Researcher: The target is an HPt domain-containing protein from Campylobacterota: MGTLMKESLDIAAEKFKSFGFNEEQINQLLATGKRDLEQEIEKLKTLLAEDSFNHEKINQSLHAIKGLLYNLGNNEAGDIMAELKNNQDSSEQINKIKKTLNL

The starting binder is a nanobody: QWQLVESGGGLVQAGGSLRLSCTASGFTISTDLAAWYRQTAGNEREWVAFIDEQYGPGYAKSVKGRFTISRDNAKNTVYLQMNSLKPEDTAVYYCATLDMRDTDPHAYHWGQGTPVTVSS

Predicted structure:
Amino acid sequence: MGTLMKESLDIAAEKFKSFGFNEEQINQLLATGKRDLEQEIEKLKTLLAEDSFNHEKINQSLHAIKGLLYNLGNNEAGDIMAELKNNQDSSEQINKIKKTLNL
Amino acid sequence: QWQLVESGGGLVQAGGSLRLSCTASGFTISTDLAAWYRQTAGNEREWVAFIDEQYGPGYAKSVKGRFTISRDNAKNTVYLQMNSLKPEDTAVYYCATLDMRDTDPHAYHWGQGTPVTVSS
Repeated sequence: MGTLMKESLDIAAEKFKSFGFNEEQINQLLATGKRDLEQEIEKLKTLLAEDSFNHEKINQSLHAIKGLLYNLGNNEAGDIMAELKNNQDSSEQINKIKKTLNL
Repeated sequence: QWQLVESGGGLVQAGGSLRLSCTASGFTISTDLAAWYRQTAGNEREWVAFIDEQYGPGYAKSVKGRFTISRDNAKNTVYLQMNSLKPEDTAVYYCATLDMRDTDPHAYHWGQGTPVTVSS
């Protein structure tokens, strides 16, 4: 969790620097990216803590997290989310999600 | 060819308001991050505000609460509403856009600028 967030924000900061944004712009962009990713990960945590899993909502959350990671420039992590979303075995999917996000 | 054209600048008394416009032609502005910069003589361009669908609006500390950035996708136009203007807001204002999905930052588009003078 914290490692994914730090990695993604570090990648995004370098991307934004390459666009010529100044420190104040970058800080505002990163704050938004961090908030959005945190909110989606917390939604996923809540879904994974339920007694029975709502797999449709879990897949929607993975899709949202994938999009946020791509927008931050963390394409490797985004691809991992895409693979988790396509998993057909529900038990295996849940275990992989928890392991990948260190939940 | 792509083009960004700013308009709406002029002379205004301190405390007054102006609305700047930036209209894109030759490309669609709605998926880009759009920003306003300003420049006074002898200084580098200073960021003022940005708007982006995902990252929302953002403002430099010096203008937050007084300026509002907005976008009209039907008109392919970005606006900067400038209220409570001060003499230190006097500058040439530039519109800029960037597709943040592009990995090549040389894709920045700049307008020609519109001058704003705020008299005391």

How does it sit?

Modeller: Every structure and binding outcome here is computed, not measured. Numbering is sequential along each chain, without an antibody scheme.

The binder's L33 in CDR1 and L98, M100 and P105 in CDR3 cover an aromatic patch formed by target F16, F19 and F21. In CDR2, Y55 lies against target F16, L29 and T32 and hydrogen-bonds to the backbone of target N71. Binder Y37, W47 and F50 gather around target Q25. Each step is compared with the incumbent, the best design so far.

Researcher: Does binding survive Y55N+Y59Q, both in CDR2, intact?

Modeller: No, it is predicted to weaken, so the start remains the incumbent. Y55 supplies packing and a hydrogen bond, and the Y59 backbone bonds to target Q28, but the variant cannot be placed reliably. Asparagine may be too small and polar to replace the ring, though neither mutation is isolated.

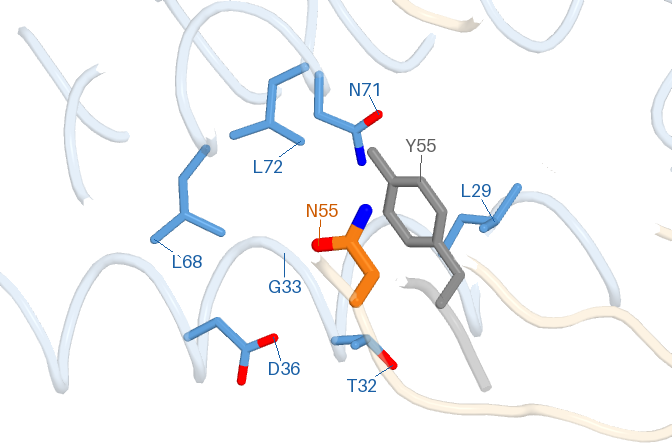
Y55N near target L29, T32 and N71, with the old side chain gray, the new one orange and target residues blue. These views use one predicted model apiece and draw its polar contacts as dashes; the text follows the consensus of the predictions, so the two can differ.

Researcher: Does Y55F+Y108H bind more tightly or more loosely than the incumbent?

Modeller: More tightly, by prediction, and both mutations carry forward. F55 lacks the hydroxyl for bonding to target N71, but keeps the ring's packing and adds target L72. In CDR3, H108 rests on target F19, which Y108 only grazes. The binder also shifts: its L33 and A35 meet F19, and its Y37 trades a bond to target Q25 for one to the F19 backbone. That closer fit around F19 may explain the gain.

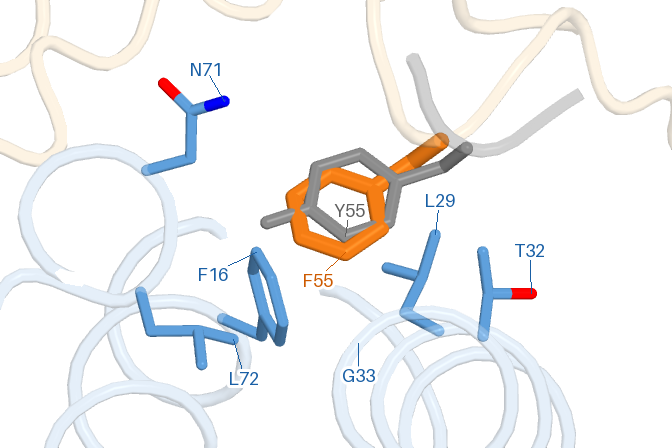
Y55F among target F16, L29, T32 and L72.

Researcher: Is R101F+D102L, in CDR3, predicted to bind more strongly?

Modeller: No, it appears to bind far more weakly and is dropped. In the incumbent, R101 leans on target Y70, and the backbones of R101 and D102 bond to target N75 and K15 respectively. No dependable pose emerges for the variant; replacing both charges with hydrophobic groups may disturb the loop.

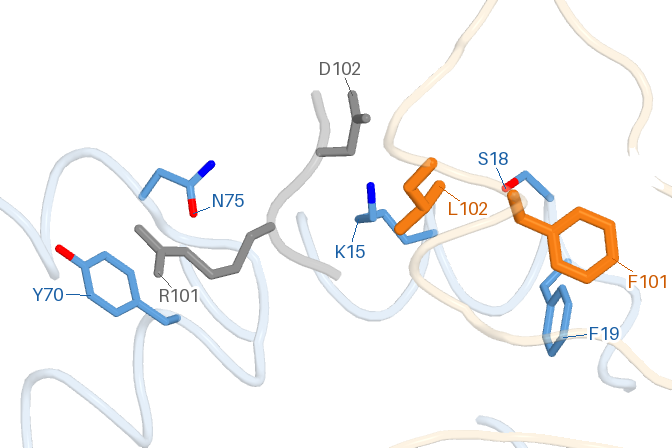
R101F+D102L laid onto the earlier design's pose, near target K15, Y70 and N75.

Researcher: Is L98I+H108Q an improvement?

Modeller: No, predicted binding is neither better nor worse, and the incumbent stays. I98 touches target K15 and F19 as leucine does. Q108 keeps the F19 contact and adds hydrogen bonds to target S18, while binder M100 gains a backbone bond to K15 but leaves target N71. These changes may offset one another.

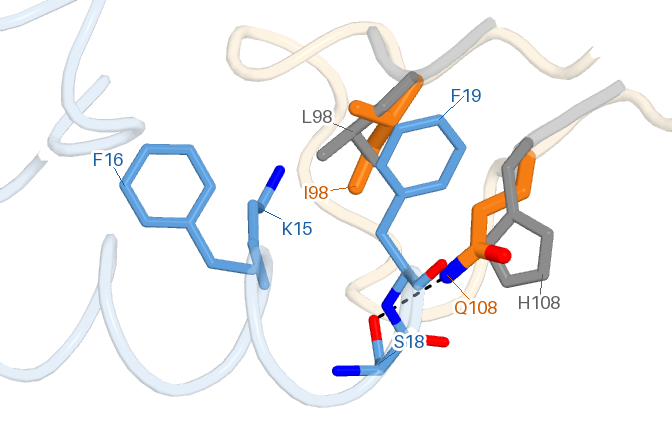
L98I+H108Q beside target K15, S18 and F19.

Researcher: Which direction does binding move with L33I+F55Y?

Modeller: Upward in the prediction, making this the incumbent. I33, branched closer to the backbone than leucine, keeps target F21 and exchanges F19 for F16. Y55 gives up target L72 and recovers its bond to the N71 backbone. Either mutation could be responsible.

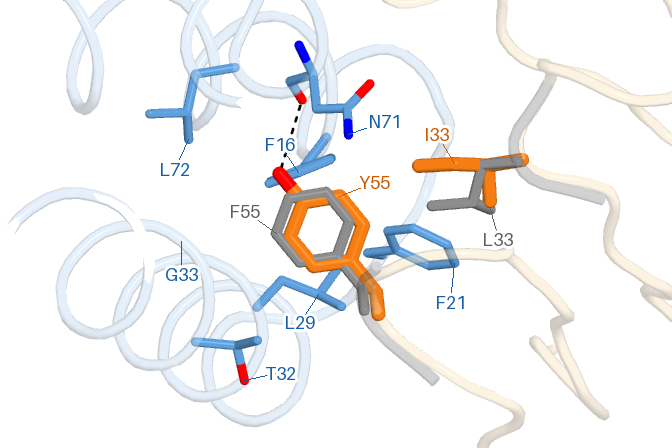
L33I+F55Y with target F16, F21, L29 and N71.

Researcher: True or false: D102Y+P105N, in CDR3, would outperform the incumbent.

Modeller: False, it is expected to underperform badly. Y102 reaches target Y70 but forfeits the backbone bond to target K15. P105 rests on target E14, whereas N105 finds no lasting partner, and binder H108 loses its bond to the target S18 backbone. Removing proline's rigidity may loosen the loop.

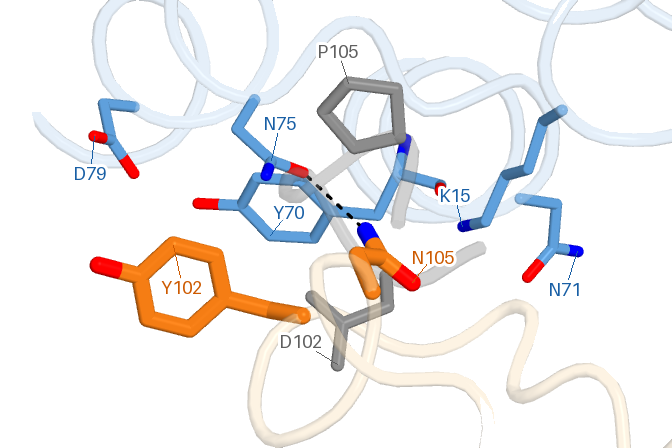
D102Y+P105N near target K15 and Y70, with the old binder laid onto the new pose.

Researcher: Does binding hold up under T103R+H108Q?

Modeller: Yes, and it is predicted to improve, so both are kept. In CDR3, T103 only brushes target N75; the longer, positive R103 lies against it and forms a salt bridge with target D79. Q108 preserves the contacts that H108 now makes with target S18 and F19. Binder R101 also bonds to target N71, and framework W110 meets F19. The salt bridge is a plausible cause, though not isolated.

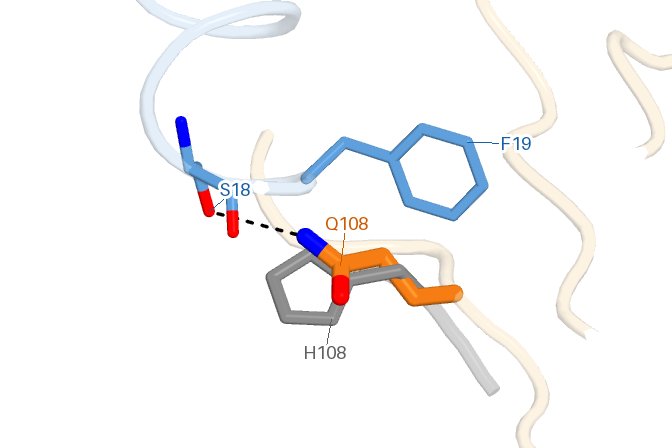
H108Q beside target S18 and F19.

Researcher: Is binding tighter or looser with Q54Y+Y55L in CDR2?

Modeller: Looser, as modelled, so neither is kept. Q54 hydrogen-bonds to target D36 and N71; Y54 instead presses against target G67, L68 and N71. L55 retains tyrosine's packing partners but cannot bond to the N71 backbone. New bonds elsewhere apparently fail to repay these polar losses.

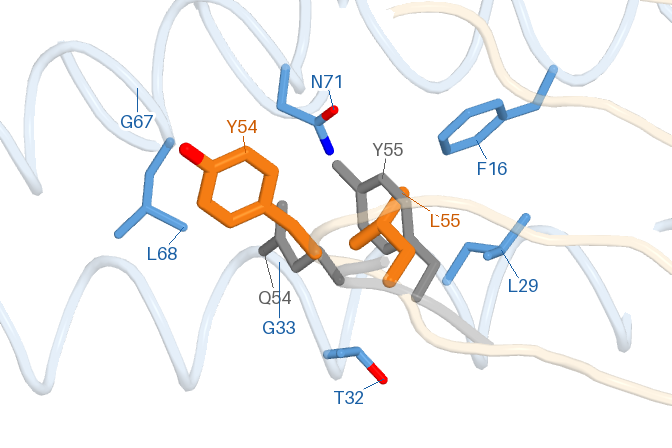
Q54Y+Y55L among target F16, L29, G67, L68 and N71.

Researcher: Should L98R+D102S bind more strongly?

Modeller: No, the prediction is much weaker binding. L98 normally sits against target K15 and F19, and the D102 backbone bonds to K15. The variant's placement is too uncertain to read contacts from, but arginine would bring positive charge near that lysine, which could be costly.

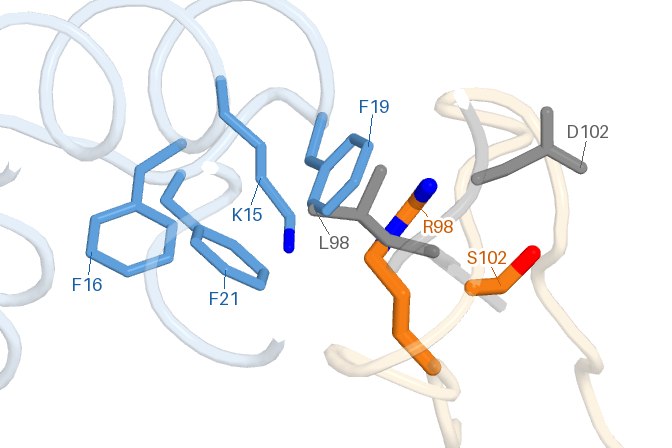
L98R+D102S near target K15, F16, F19 and F21.

Researcher: Does I33L+Y55G improve on the incumbent?

Modeller: No, it is a predicted regression. L33 touches target F19 and F21 but leaves F16. Glycine has no side chain to fill the space by target F16, L29 and T32, and neighbouring binder Q54 loses its bonds to target D36 and N71. The ring may therefore also help position Q54.

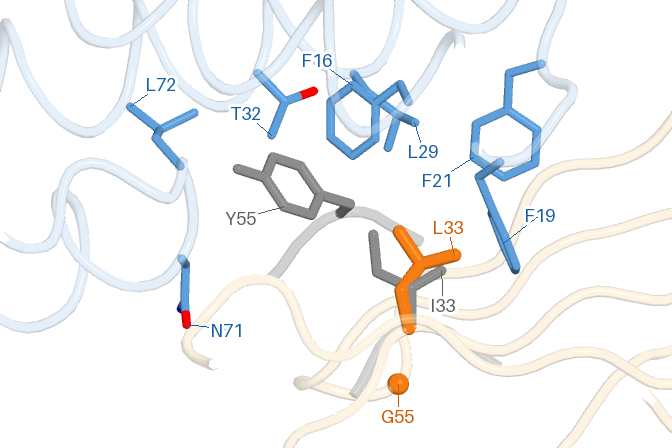
I33L+Y55G with target F16, F19, F21, L29 and T32.

Researcher: Which way does L98W+M100D move binding?

Modeller: Sharply downward, according to the prediction. M100 nestles among target A12, K15, F16, N71 and L72, with L98 nearby on target F19. The variant has no trustworthy pose. Burying aspartate's charge in that largely nonpolar site is probably unfavorable, and tryptophan may crowd it.

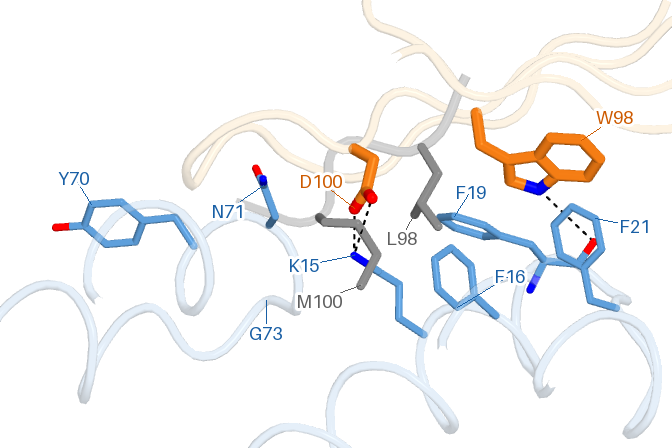
L98W+M100D near target K15, F16, F19 and N71.

Researcher: True or false: I33M+Y55L would beat the incumbent.

Modeller: False, its computed binding falls far short. M33 adds target F19 to F16 and F21, and L55 keeps the old packing partners. However, position 55 and binder R101 lose their bonds to target N71, and binder Q54 loses target D36. Extra hydrophobic contact seems a poor substitute for that network.

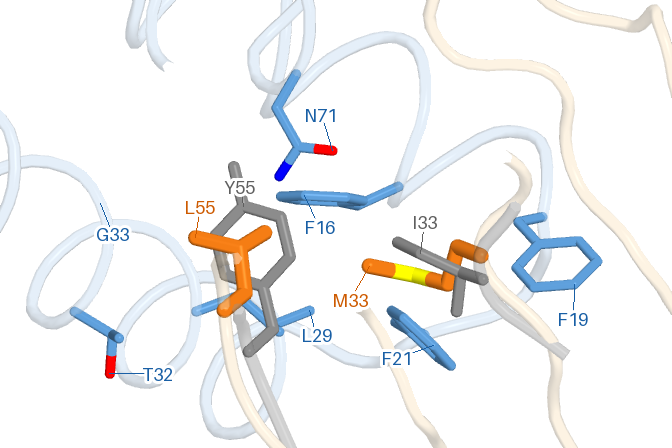
I33M+Y55L among target F16, F19, F21 and N71.

Researcher: Does binding come through I33L+Y55L intact?

Modeller: No, it is predicted to weaken greatly. L33 also spans target F16, F19 and F21, and the same bonds to target N71 and D36 disappear, casting suspicion on the shared Y55L. The contacts do not explain why leucine at 55 fares worse than glycine when each accompanies L33.

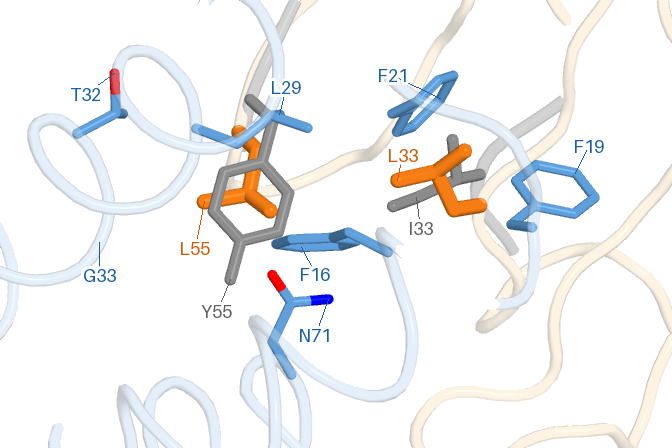
I33L+Y55L beside target F16, F21, L29 and N71.

Researcher: Would D104W+H106L, in CDR3, bind more tightly or more loosely?

Modeller: Far more loosely, by prediction, leaving the incumbent unchanged. Neither original residue touches the target consistently, and the variant settles into no credible pose, so contacts offer no explanation. These polar residues might support the loop's shape.

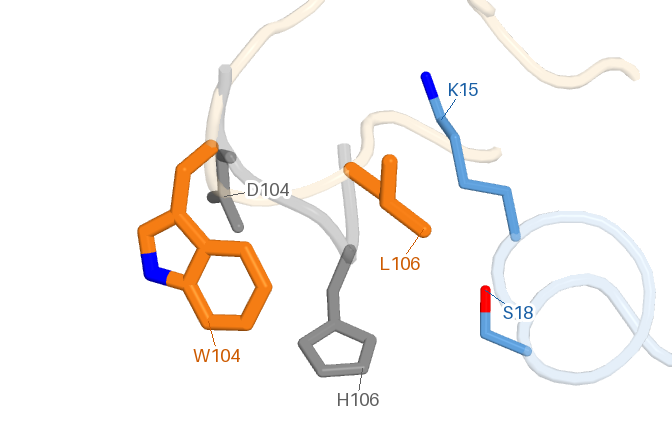
D104W+H106L near target K15 and S18.

Researcher: Is P57I+D102S predicted to bind more strongly?

Modeller: Yes, it appears to, and it becomes the incumbent. Position 57 in CDR2 has no persistent target contact either way, and S102 keeps aspartate's backbone bond to target K15. Framework Y37 gains packing against target F19. The benefit may be indirect, through loop shape. Since serine is tolerated here, L98R looks the likelier culprit in L98R+D102S.

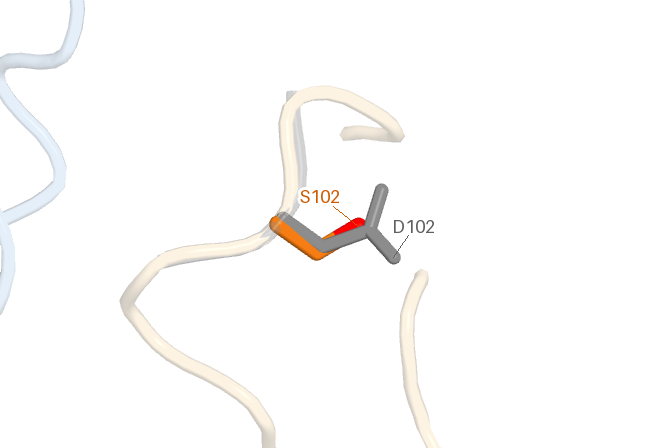
D102S, with no target residue close enough to be drawn.

Researcher: Does Y55L+L98R represent an improvement?

Modeller: No, a large predicted regression. L55 again lacks the bond to the target N71 backbone. R98 still touches target K15 and F19, but puts its positive charge close to the lysine's. Binder I33 also leaves target F16, and binder Y37 loses its F19 packing. Repulsion and the missing bond probably both contribute.

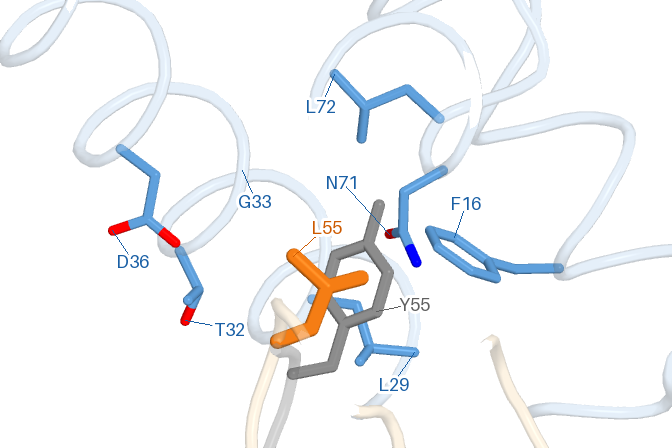
Y55L among target F16, L29, T32 and N71.

Researcher: Where does binding go with F50Q+Y55H, both in CDR2?

Modeller: Steeply downward in the prediction, so the incumbent stands. F50 covers target F21, Q25 and L29; Q50 keeps F21 and hydrogen-bonds to Q25 but leaves L29. H55 retains only L29, losing target F16, T32 and the N71 bond. Smaller, more polar side chains seem to cover this hydrophobic surface poorly.

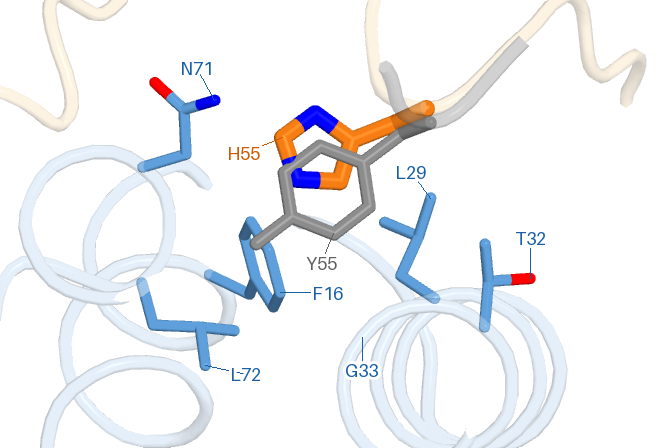
Y55H beside target F16, L29, T32 and N71.

Researcher: Which design ranks highest overall?

Modeller: The one differing from the start by L33I+P57I+D102S+T103R+Y108Q. It is predicted to bind far better than the start, with a confidently modelled interface: QWQLVESGGGLVQAGGSLRLSCTASGFTISTDIAAWYRQTAGNEREWVAFIDEQYGIGYAKSVKGRFTISRDNAKNTVYLQMNSLKPEDTAVYYCATLDMRSRDPHAQHWGQGTPVTVSS

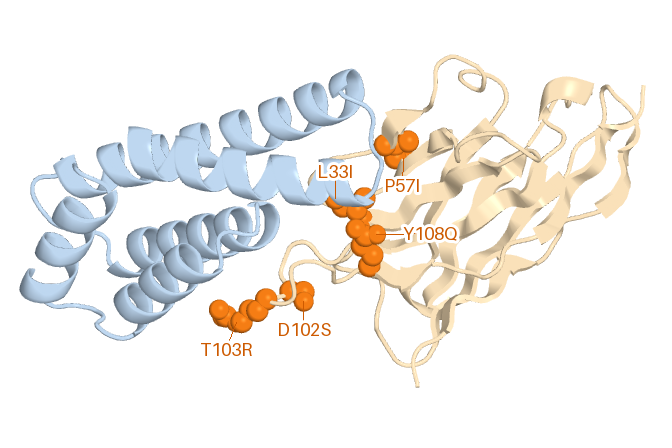
The whole final complex, with the target pale blue, the binder pale orange and side chains that differ from the start as orange spheres.

Researcher: What does this target want from a binder?

Modeller: The predictions favor hydrophobic cover for target F16, F19, F21 and L29, supplied by binder I33, F50, L98 and M100 and ringed by framework Y37, W47 and W110. At binder position 55 they favor a large aromatic ring: phenylalanine serves, and tyrosine also bonds to the target N71 backbone.

Around that core, they favor polar partners: binder Q54 for target D36 and N71, glutamine or histidine at 108 for target S18, and arginine at 103 for target D79. Binder position 102 bonds through its backbone and accepts serine or aspartate.

They disfavor small or aliphatic residues at 55, a polar residue at 50, charge at 98 or 100, and bulky hydrophobic replacements at 101, 102, 104 and 106, even where the original makes no target contact. Because the mutations come in pairs, each single-position preference remains an inference.